Designing a Nanobody Against a RelE/ParE Family Toxin

The target is a type II toxin-antitoxin system toxin of the RelE/ParE family, from Alphaproteobacteria. Its binding site combines helices, strands and the C-terminal tail.

Target sequence, possibly a single domain: MALPLVSSFSYYGESDAGAIKSDVKNTYDAGTSRLKARTLSRLKILAGLPRSQWHEGYFKKLSGACEGLWEIRFEADNVQQRPLGFHISDSEFVILYWAREKGDKFVPKKACEIALRRKAQVLNNGNLKHALWLALE

Starting nanobody: QVQLVETGGGLVQAGGSLRLSCATSGFTFSSKFMGWYRQAPGKERELVASITSRGRARYADSVKGRFTISRDNAKNTISLEMNSLKPDDTAVYYCNIIEDFFGNAKNWGQGTQVTVSS

Backbone model:
């Protein structure tokens, strides 16, 4: 029995009066064209693979203080981009916090703490995640 | 040059249904991902439904199970079937080309008003 493909991505954000406040979205929107293109490319690759085939160069399960999280991995603008998230279901991955990595450490140092807090919040309140509207096939 | 014309809005009682239509021109429709957005008074415009060039649909959680997006590449149109309407669905509805995975878009039409009375 094959594992289901991740068919949808979502992102953390607060919704109030029809506005979404999200540092995940803000990081993307403020990024260069290169950052945007490489983000889209990496998510397209992940959506095209069964979870069992998610290559560690692209996607990695975290441990220790970051237990319960995964990181999406790519480089853009000479920065190691590390969006952090988790699988809320077999087919849906939620991006919780857009971290970066320098010298084998997350920037900011509290990236995992923030992401884990948001994971707990999303599990208790579905209004804290929003669909990532992918231009994917 | 891009033109997007929304029709089919109106006044409906809660629990009712409406079907919106969007006529498009000025671009290669069959290759574009399209979406329906809405904007309630005092709120930002939000994407509520999307459809890929091959017809795969996605929905905001607030409308999932009640709204259905569809496309007709022969007519260069998209539609939104809205069922079980609620007062919170009251908004101006717009169609557009989805430019990226956060739902950013340009070239807005006039929209079509949907009003759901309780």
């Amino acid at each position: 029995m094959a594992l289901p493909l991740v068919s949808s991505f979502s992102y953390y954000g607060e919704s109030d009066a029809g506005a979404i406040k999200s540092d995940v979205k803000n990081t993307y929107d403020a990024g260069t064209s290169r950052l945007k293109a490489r983000t889209l490319s990496r998510l397209k690759i992940l959506a095209g693979l069964p979870r069992s085939q998610w290559h560690e160069g692209y996607f990695k399960k975290l441990s220790g203080a970051c237990e319960g999280l995964w990181e999406i991995r790519f480089e853009a603008d000479n920065v190691q981009q590390r969006p952090l998230g988790f699988h809320i279901s077999d087919s849906e991955f939620v991006i919780l916090y857009w971290a970066r990595e320098k010298g084998d450490k997350f920037v900011p140092k509290k990236a995992c703490e923030i992401a884990l807090r948001r994971k707990a919040q999303v599990l208790n309140n579905g209004n804290l995640k929003h669909a990532l509207w992918l231009a994917l096939e | 040059q891009v033109q997007l014309v929304e029709t089919g809005g109106g006044l409906v009682q809660a629990g009712g249904s409406l079907r919106l239509s969007c006529a498009t021109s000025g671009f290669t429709f069959s290759s574009k991902f399209m979406g329906w957005y809405r904007q309630a008074p005092g709120k930002e415009r939000e994407l509520v439904a999307s459809i890929t060039s091959r017809g795969r649909a996605r929905y905001a959680d607030s409308v999932k199970g009640r709204f259905t997006i569809s496309r007709d590449n022969a007519k260069n149109t998209i539609s939104l079937e809205m069922n079980s309407l609620k007062p919170d669905d009251t908004a101006v509805y717009y169609c557009n080309i989805i430019e990226d995975f956060f739902g950013n878009a340009k070239n807005w039409g006039q929209g079509t008003q949907v009003t759901v009375s309780s």

Residues are numbered sequentially along each chain, not by an antibody scheme. All structures and outcomes are computed rather than measured, with gains and losses reflecting how a structure prediction model scores each variant's interface. Each variant is built on, and compared with, the best design so far.

With S53→N + R54→Y + R56→Y in the nanobody's CDR2, predicted binding is weaker. S53 and R54 originally hydrogen bond to the target's terminal E137, and R56 grazes it. Removing positive charge near this acidic residue may hurt, but the variant's placement is too uncertain to tell.

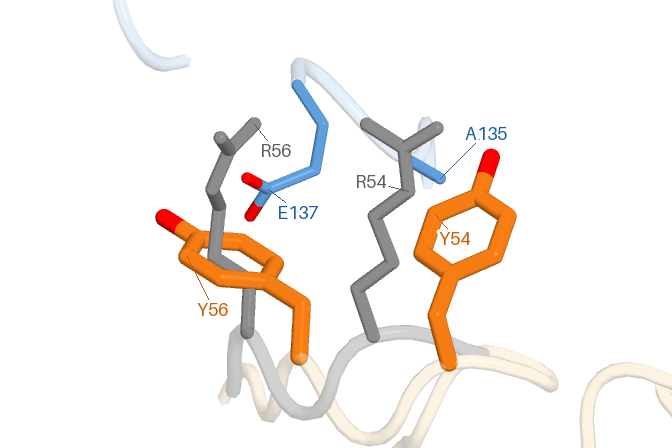
R54→Y and R56→Y near target A135 and E137, with old side chains gray, new ones orange and target residues blue. Dashes in these pictures mark polar contacts in a single prediction; only those that persist from model to model count as bonds in the text.

F33→L + T52→D + F102→L scores below the starting design and has no reliable pose. In CDR1, F33 packs against target A135 and E137, while F102 in CDR3 lies against target Y11, K25, Y28 and L132. T52 hydrogen bonds to E137, which an aspartate might repel, though no single change can be blamed.

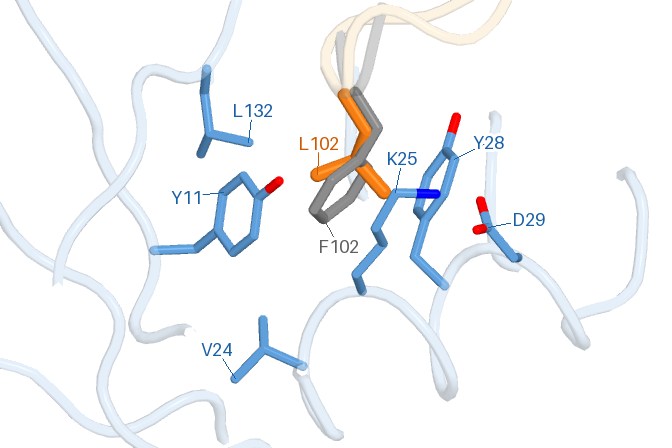
F102→L among target Y11, V24, K25, Y28, D29 and L132.

D100→G in CDR3 is computed to be strongly unfavorable. The aspartate packs on target Y28 but sits near the like charge of D29. Glycine removes that repulsion, yet no dependable complex emerges, perhaps because the packing is lost or the loop loosens.

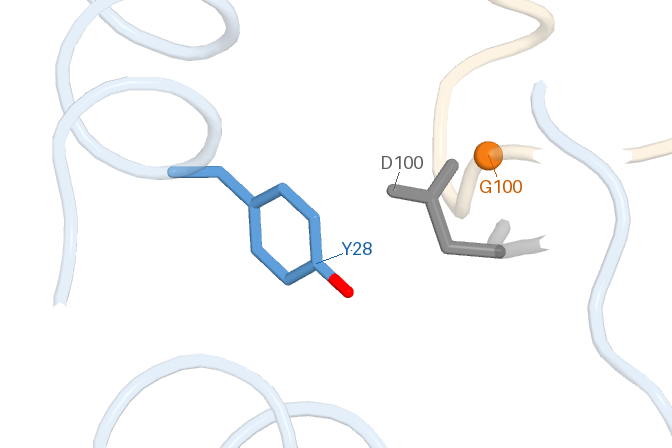
D100→G beside target Y28.

For D100→G + F102→L, predicted affinity is much lower, and the pose is unresolved. Both original residues touch target Y28. Since the glycine alone causes a large loss, this says little about the leucine.

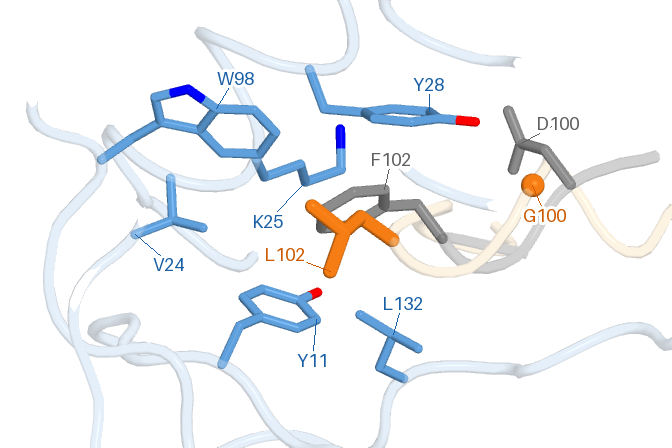
D100→G and F102→L with target Y11, V24, K25, Y28, W98 and L132.

F101→Y in CDR3 is inferior by the score, with no trustworthy pose. The phenylalanine occupies a largely hydrophobic pocket of target Y28, T39, L40, L43, L132, W133 and L134. Tyrosine's added hydroxyl is plausibly too bulky or polar there.

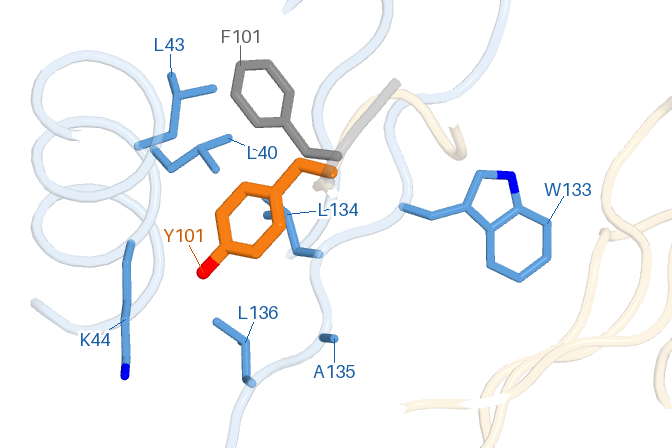
F101→Y near target L40, L43, K44 and W133 through L136.

F101→M makes predicted binding much stronger and is carried forward. Methionine packs against target Y28, T39, L40, L43 and L134 and preserves the backbone hydrogen bond to W133. It adds no new partners, so the likely advantage is a flexible nonpolar chain that fits better than a rigid ring.

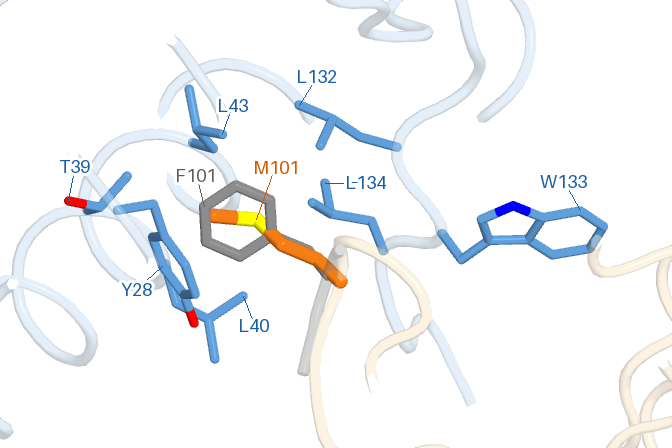
F101→M amid target Y28, T39, L40, L43 and L132 through L134.

G55→R + M101→F + N104→E scores far below the methionine design and cannot be placed with confidence. G55 in CDR2 has no steady contact, while N104 in CDR3 hydrogen bonds to target K25 and D29. Restoring phenylalanine probably surrenders the previous gain, and glutamate may be repelled by D29.

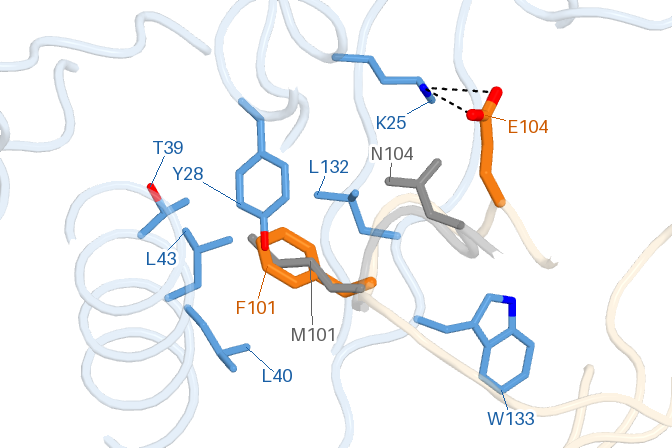
M101→F and N104→E with target K25, Y28, T39, L40, L43, L132 and W133.

With F33→L alone, predicted affinity is higher, and this becomes the best design so far. Leucine keeps the packing on target A135 but leaves E137. Elsewhere, the nanobody's framework D61 gains a salt bridge to target K129, and F102 reaches target V24, suggesting that the smaller side chain lets the binder settle differently.

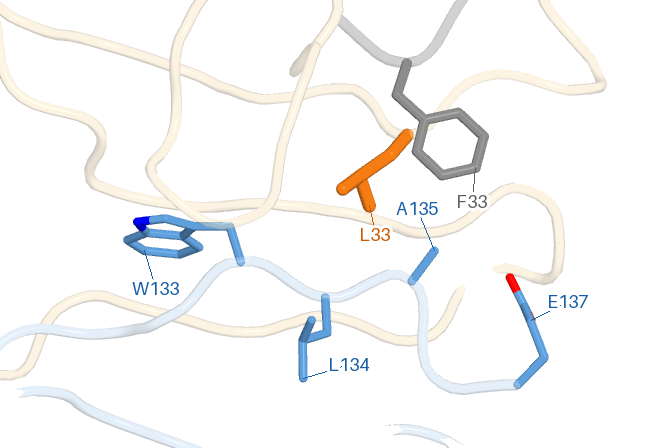
F33→L beside target W133, L134, A135 and E137.

L33→A + M101→N + F102→I is far inferior by the score, and its binding mode is uncertain. Alanine offers less surface to target A135, asparagine brings a polar amide to the hydrophobic pocket, and isoleucine removes the ring beside Y11 and Y28. Any of these could contribute.

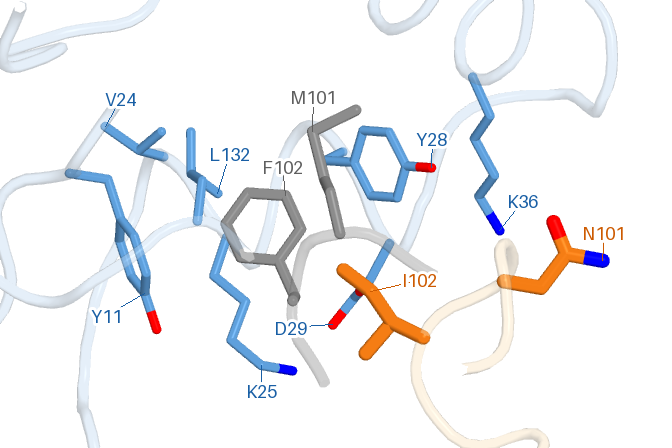
M101→N and F102→I, overlaid on the earlier pose, with target Y11, V24, K25, Y28, D29, K36 and L132.

Y59→H + F102→K leaves predicted binding much weaker, without a credible pose. Y59 in CDR2 only brushes target W133, whereas F102 is extensively packed. Lysine is the likelier culprit, as it would put positive charge among nonpolar surfaces and beside target K25.

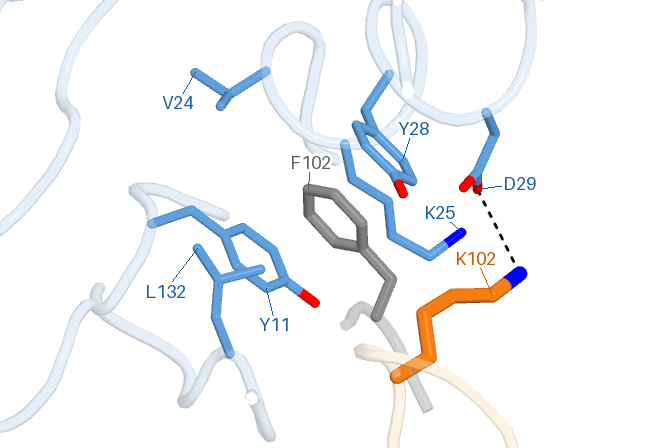
F102→K among target Y11, V24, K25, Y28, D29 and L132.

D100→F scores far below the best design so far. Replacing the acid near target D29 with a ring that could stack on Y28 looks reasonable, but the model finds no convincing arrangement. As with glycine, removing the charge brings no benefit.

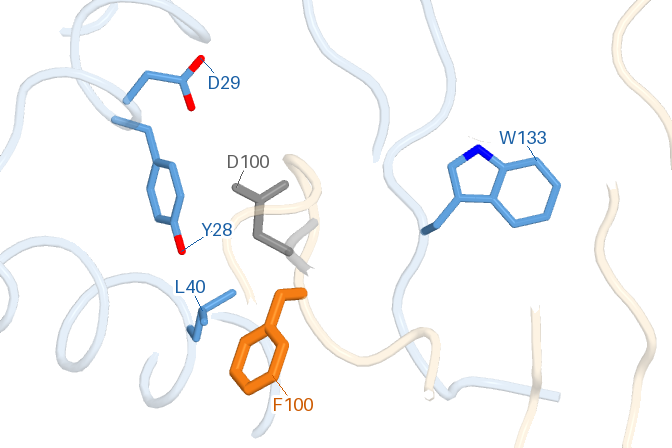
D100→F near target Y28, D29, L40 and W133.

R54→I + R58→H + N104→R is computed to be favorable, and all three changes are kept. Where N104 only skims target K25 and D29, arginine forms a salt bridge with D29. I54 maintains the packing on target E137, and the nanobody's D100 moves away from Y28 and D29. In CDR2, H58 gives up arginine's hydrogen bonds to the backbone of target F9 and L132, and merely grazes S7 and W133. Better charge pairing around D29 may outweigh that loss, although no change is isolated.

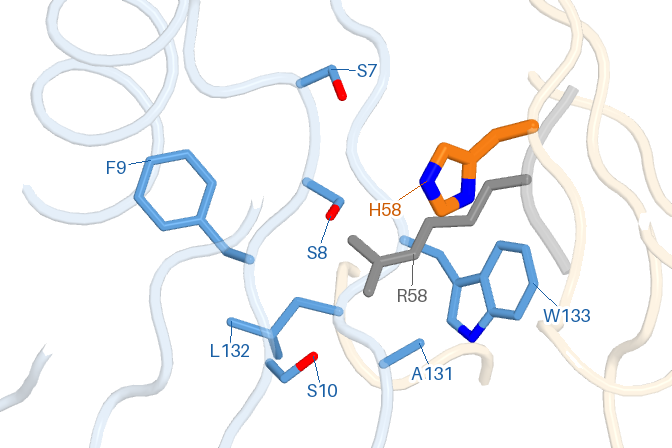
R58→H beside target S7 through S10 and A131 through W133.

With F102→R + G103→W in CDR3, predicted affinity is far lower and the pose is unreliable. Arginine trades aromatic packing for a like charge near target K25. Tryptophan adds bulk where glycine just touches target W133, and could crowd the loop.

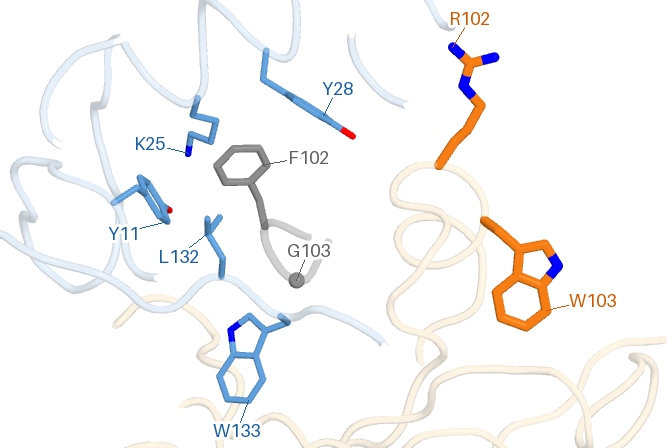
F102→R and G103→W, overlaid on the earlier pose, with target Y11, K25, Y28, L132 and W133.

D100→S is much inferior by the score. The aspartate now only brushes target W133, whereas serine packs on Y28 and hydrogen bonds to D29. The pose shifts, however: nanobody E44 trades its backbone hydrogen bond with target A17 for contacts with S15 and I20, and T52 and R56 lose interactions with the tail. The local contacts do not explain the loss, but together with the glycine and phenylalanine results, it suggests that aspartate helps shape CDR3.

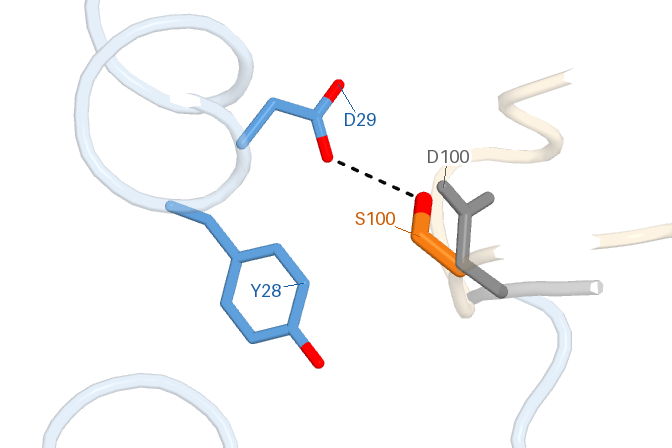
D100→S beside target Y28 and D29.

R56→Q + H58→F + F102→I is computed to be highly unfavorable, and the complex is poorly defined. R56 hydrogen bonds to the backbone of target E137, so glutamine removes a nearby positive charge. H58 contributes little contact, but isoleucine again takes away the well-packed ring at 102. Their separate effects are unknown.

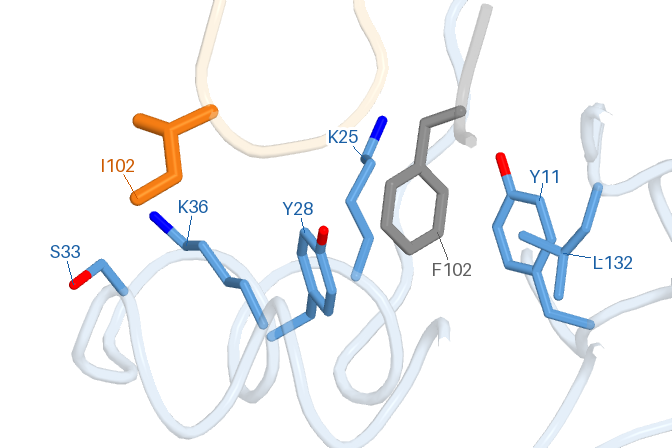
F102→I, overlaid on the earlier pose, with target Y11, K25, Y28, S33, K36 and L132.

With H58→R + Y59→D, predicted binding is stronger, and both changes are retained. Unlike the lightly touching histidine, arginine packs on target S8, A131 and W133, hydrogen bonds to S10 and the backbone of F9 and L132, and forms a salt bridge with E92. Nanobody A60 also comes to rest on W133. D59, like the tyrosine, hardly touches W133, so arginine is the probable source of the gain, though the two are not separated.

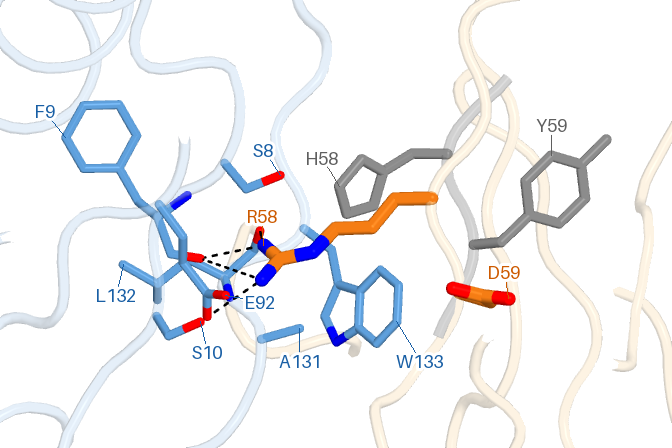
H58→R and Y59→D with target S8, F9, S10, E92, A131, L132 and W133.

T52→G + F102→A + R104→K scores well below the best design so far, by a large margin, and yields no dependable pose. Glycine removes the side chain resting on target A135, and alanine strips away the ring against Y11 and Y28. Lysine keeps the charge facing D29, so lost packing seems the more likely cause.

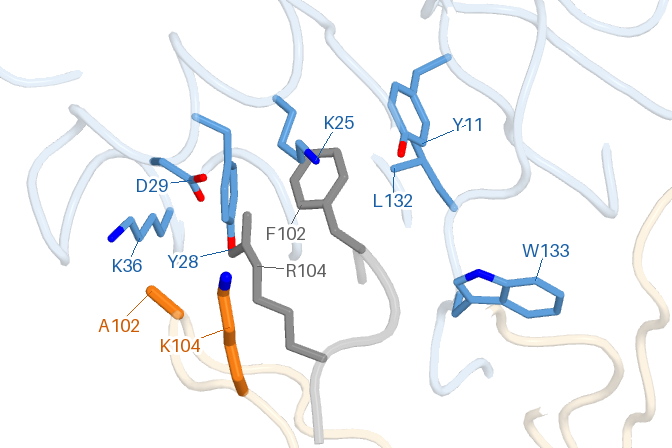
F102→A and R104→K, overlaid on the earlier pose, with target Y11, K25, Y28, D29, K36, L132 and W133.

The best design overall carries F33→L + R54→I + Y59→D + F101→M + N104→R, with the original arginine restored at 58. It scores far above the start, and its interface is predicted with confidence.

Final nanobody: QVQLVETGGGLVQAGGSLRLSCATSGFTFSSKLMGWYRQAPGKERELVASITSIGRARDADSVKGRFTISRDNAKNTISLEMNSLKPDDTAVYYCNIIEDMFGRAKNWGQGTQVTVSS

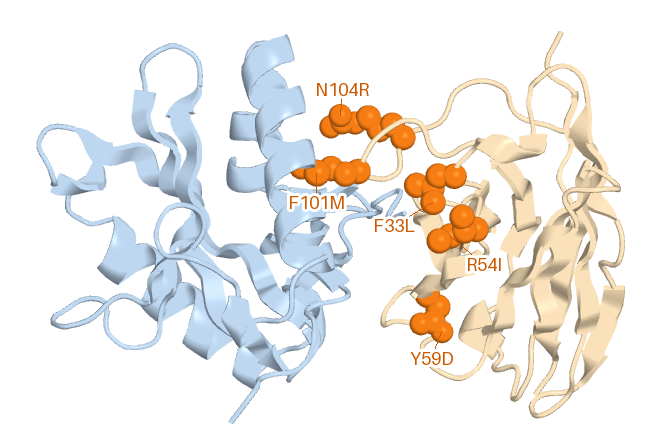
The final complex, with the target pale blue, the nanobody pale orange and side chains that differ from the start as orange spheres.

The predictions favor a nanobody anchored by hydrophobic residues in CDR3. Position 101 does best with flexible methionine against target Y28, L40, L132 and L134, its backbone bonded to W133. Position 102 appears to need phenylalanine against target Y11, K25, Y28 and L132: every variant replacing it scores lower, although each also carries other changes. Along the target's tail, leucine is preferred to phenylalanine at 33, packing beside T52 on A135, while I54 meets E137 and L47, S50 and A60 cover W133.

Around this core, the predictions favor complementary charges, with nanobody R58 facing target E92 and nearby backbone, R104 facing D29, and D61 facing K129. They argue against aromatic or polar side chains at 101, against shrinking or charging 102, and against replacing D100, which seems to matter more than its sparse contacts suggest.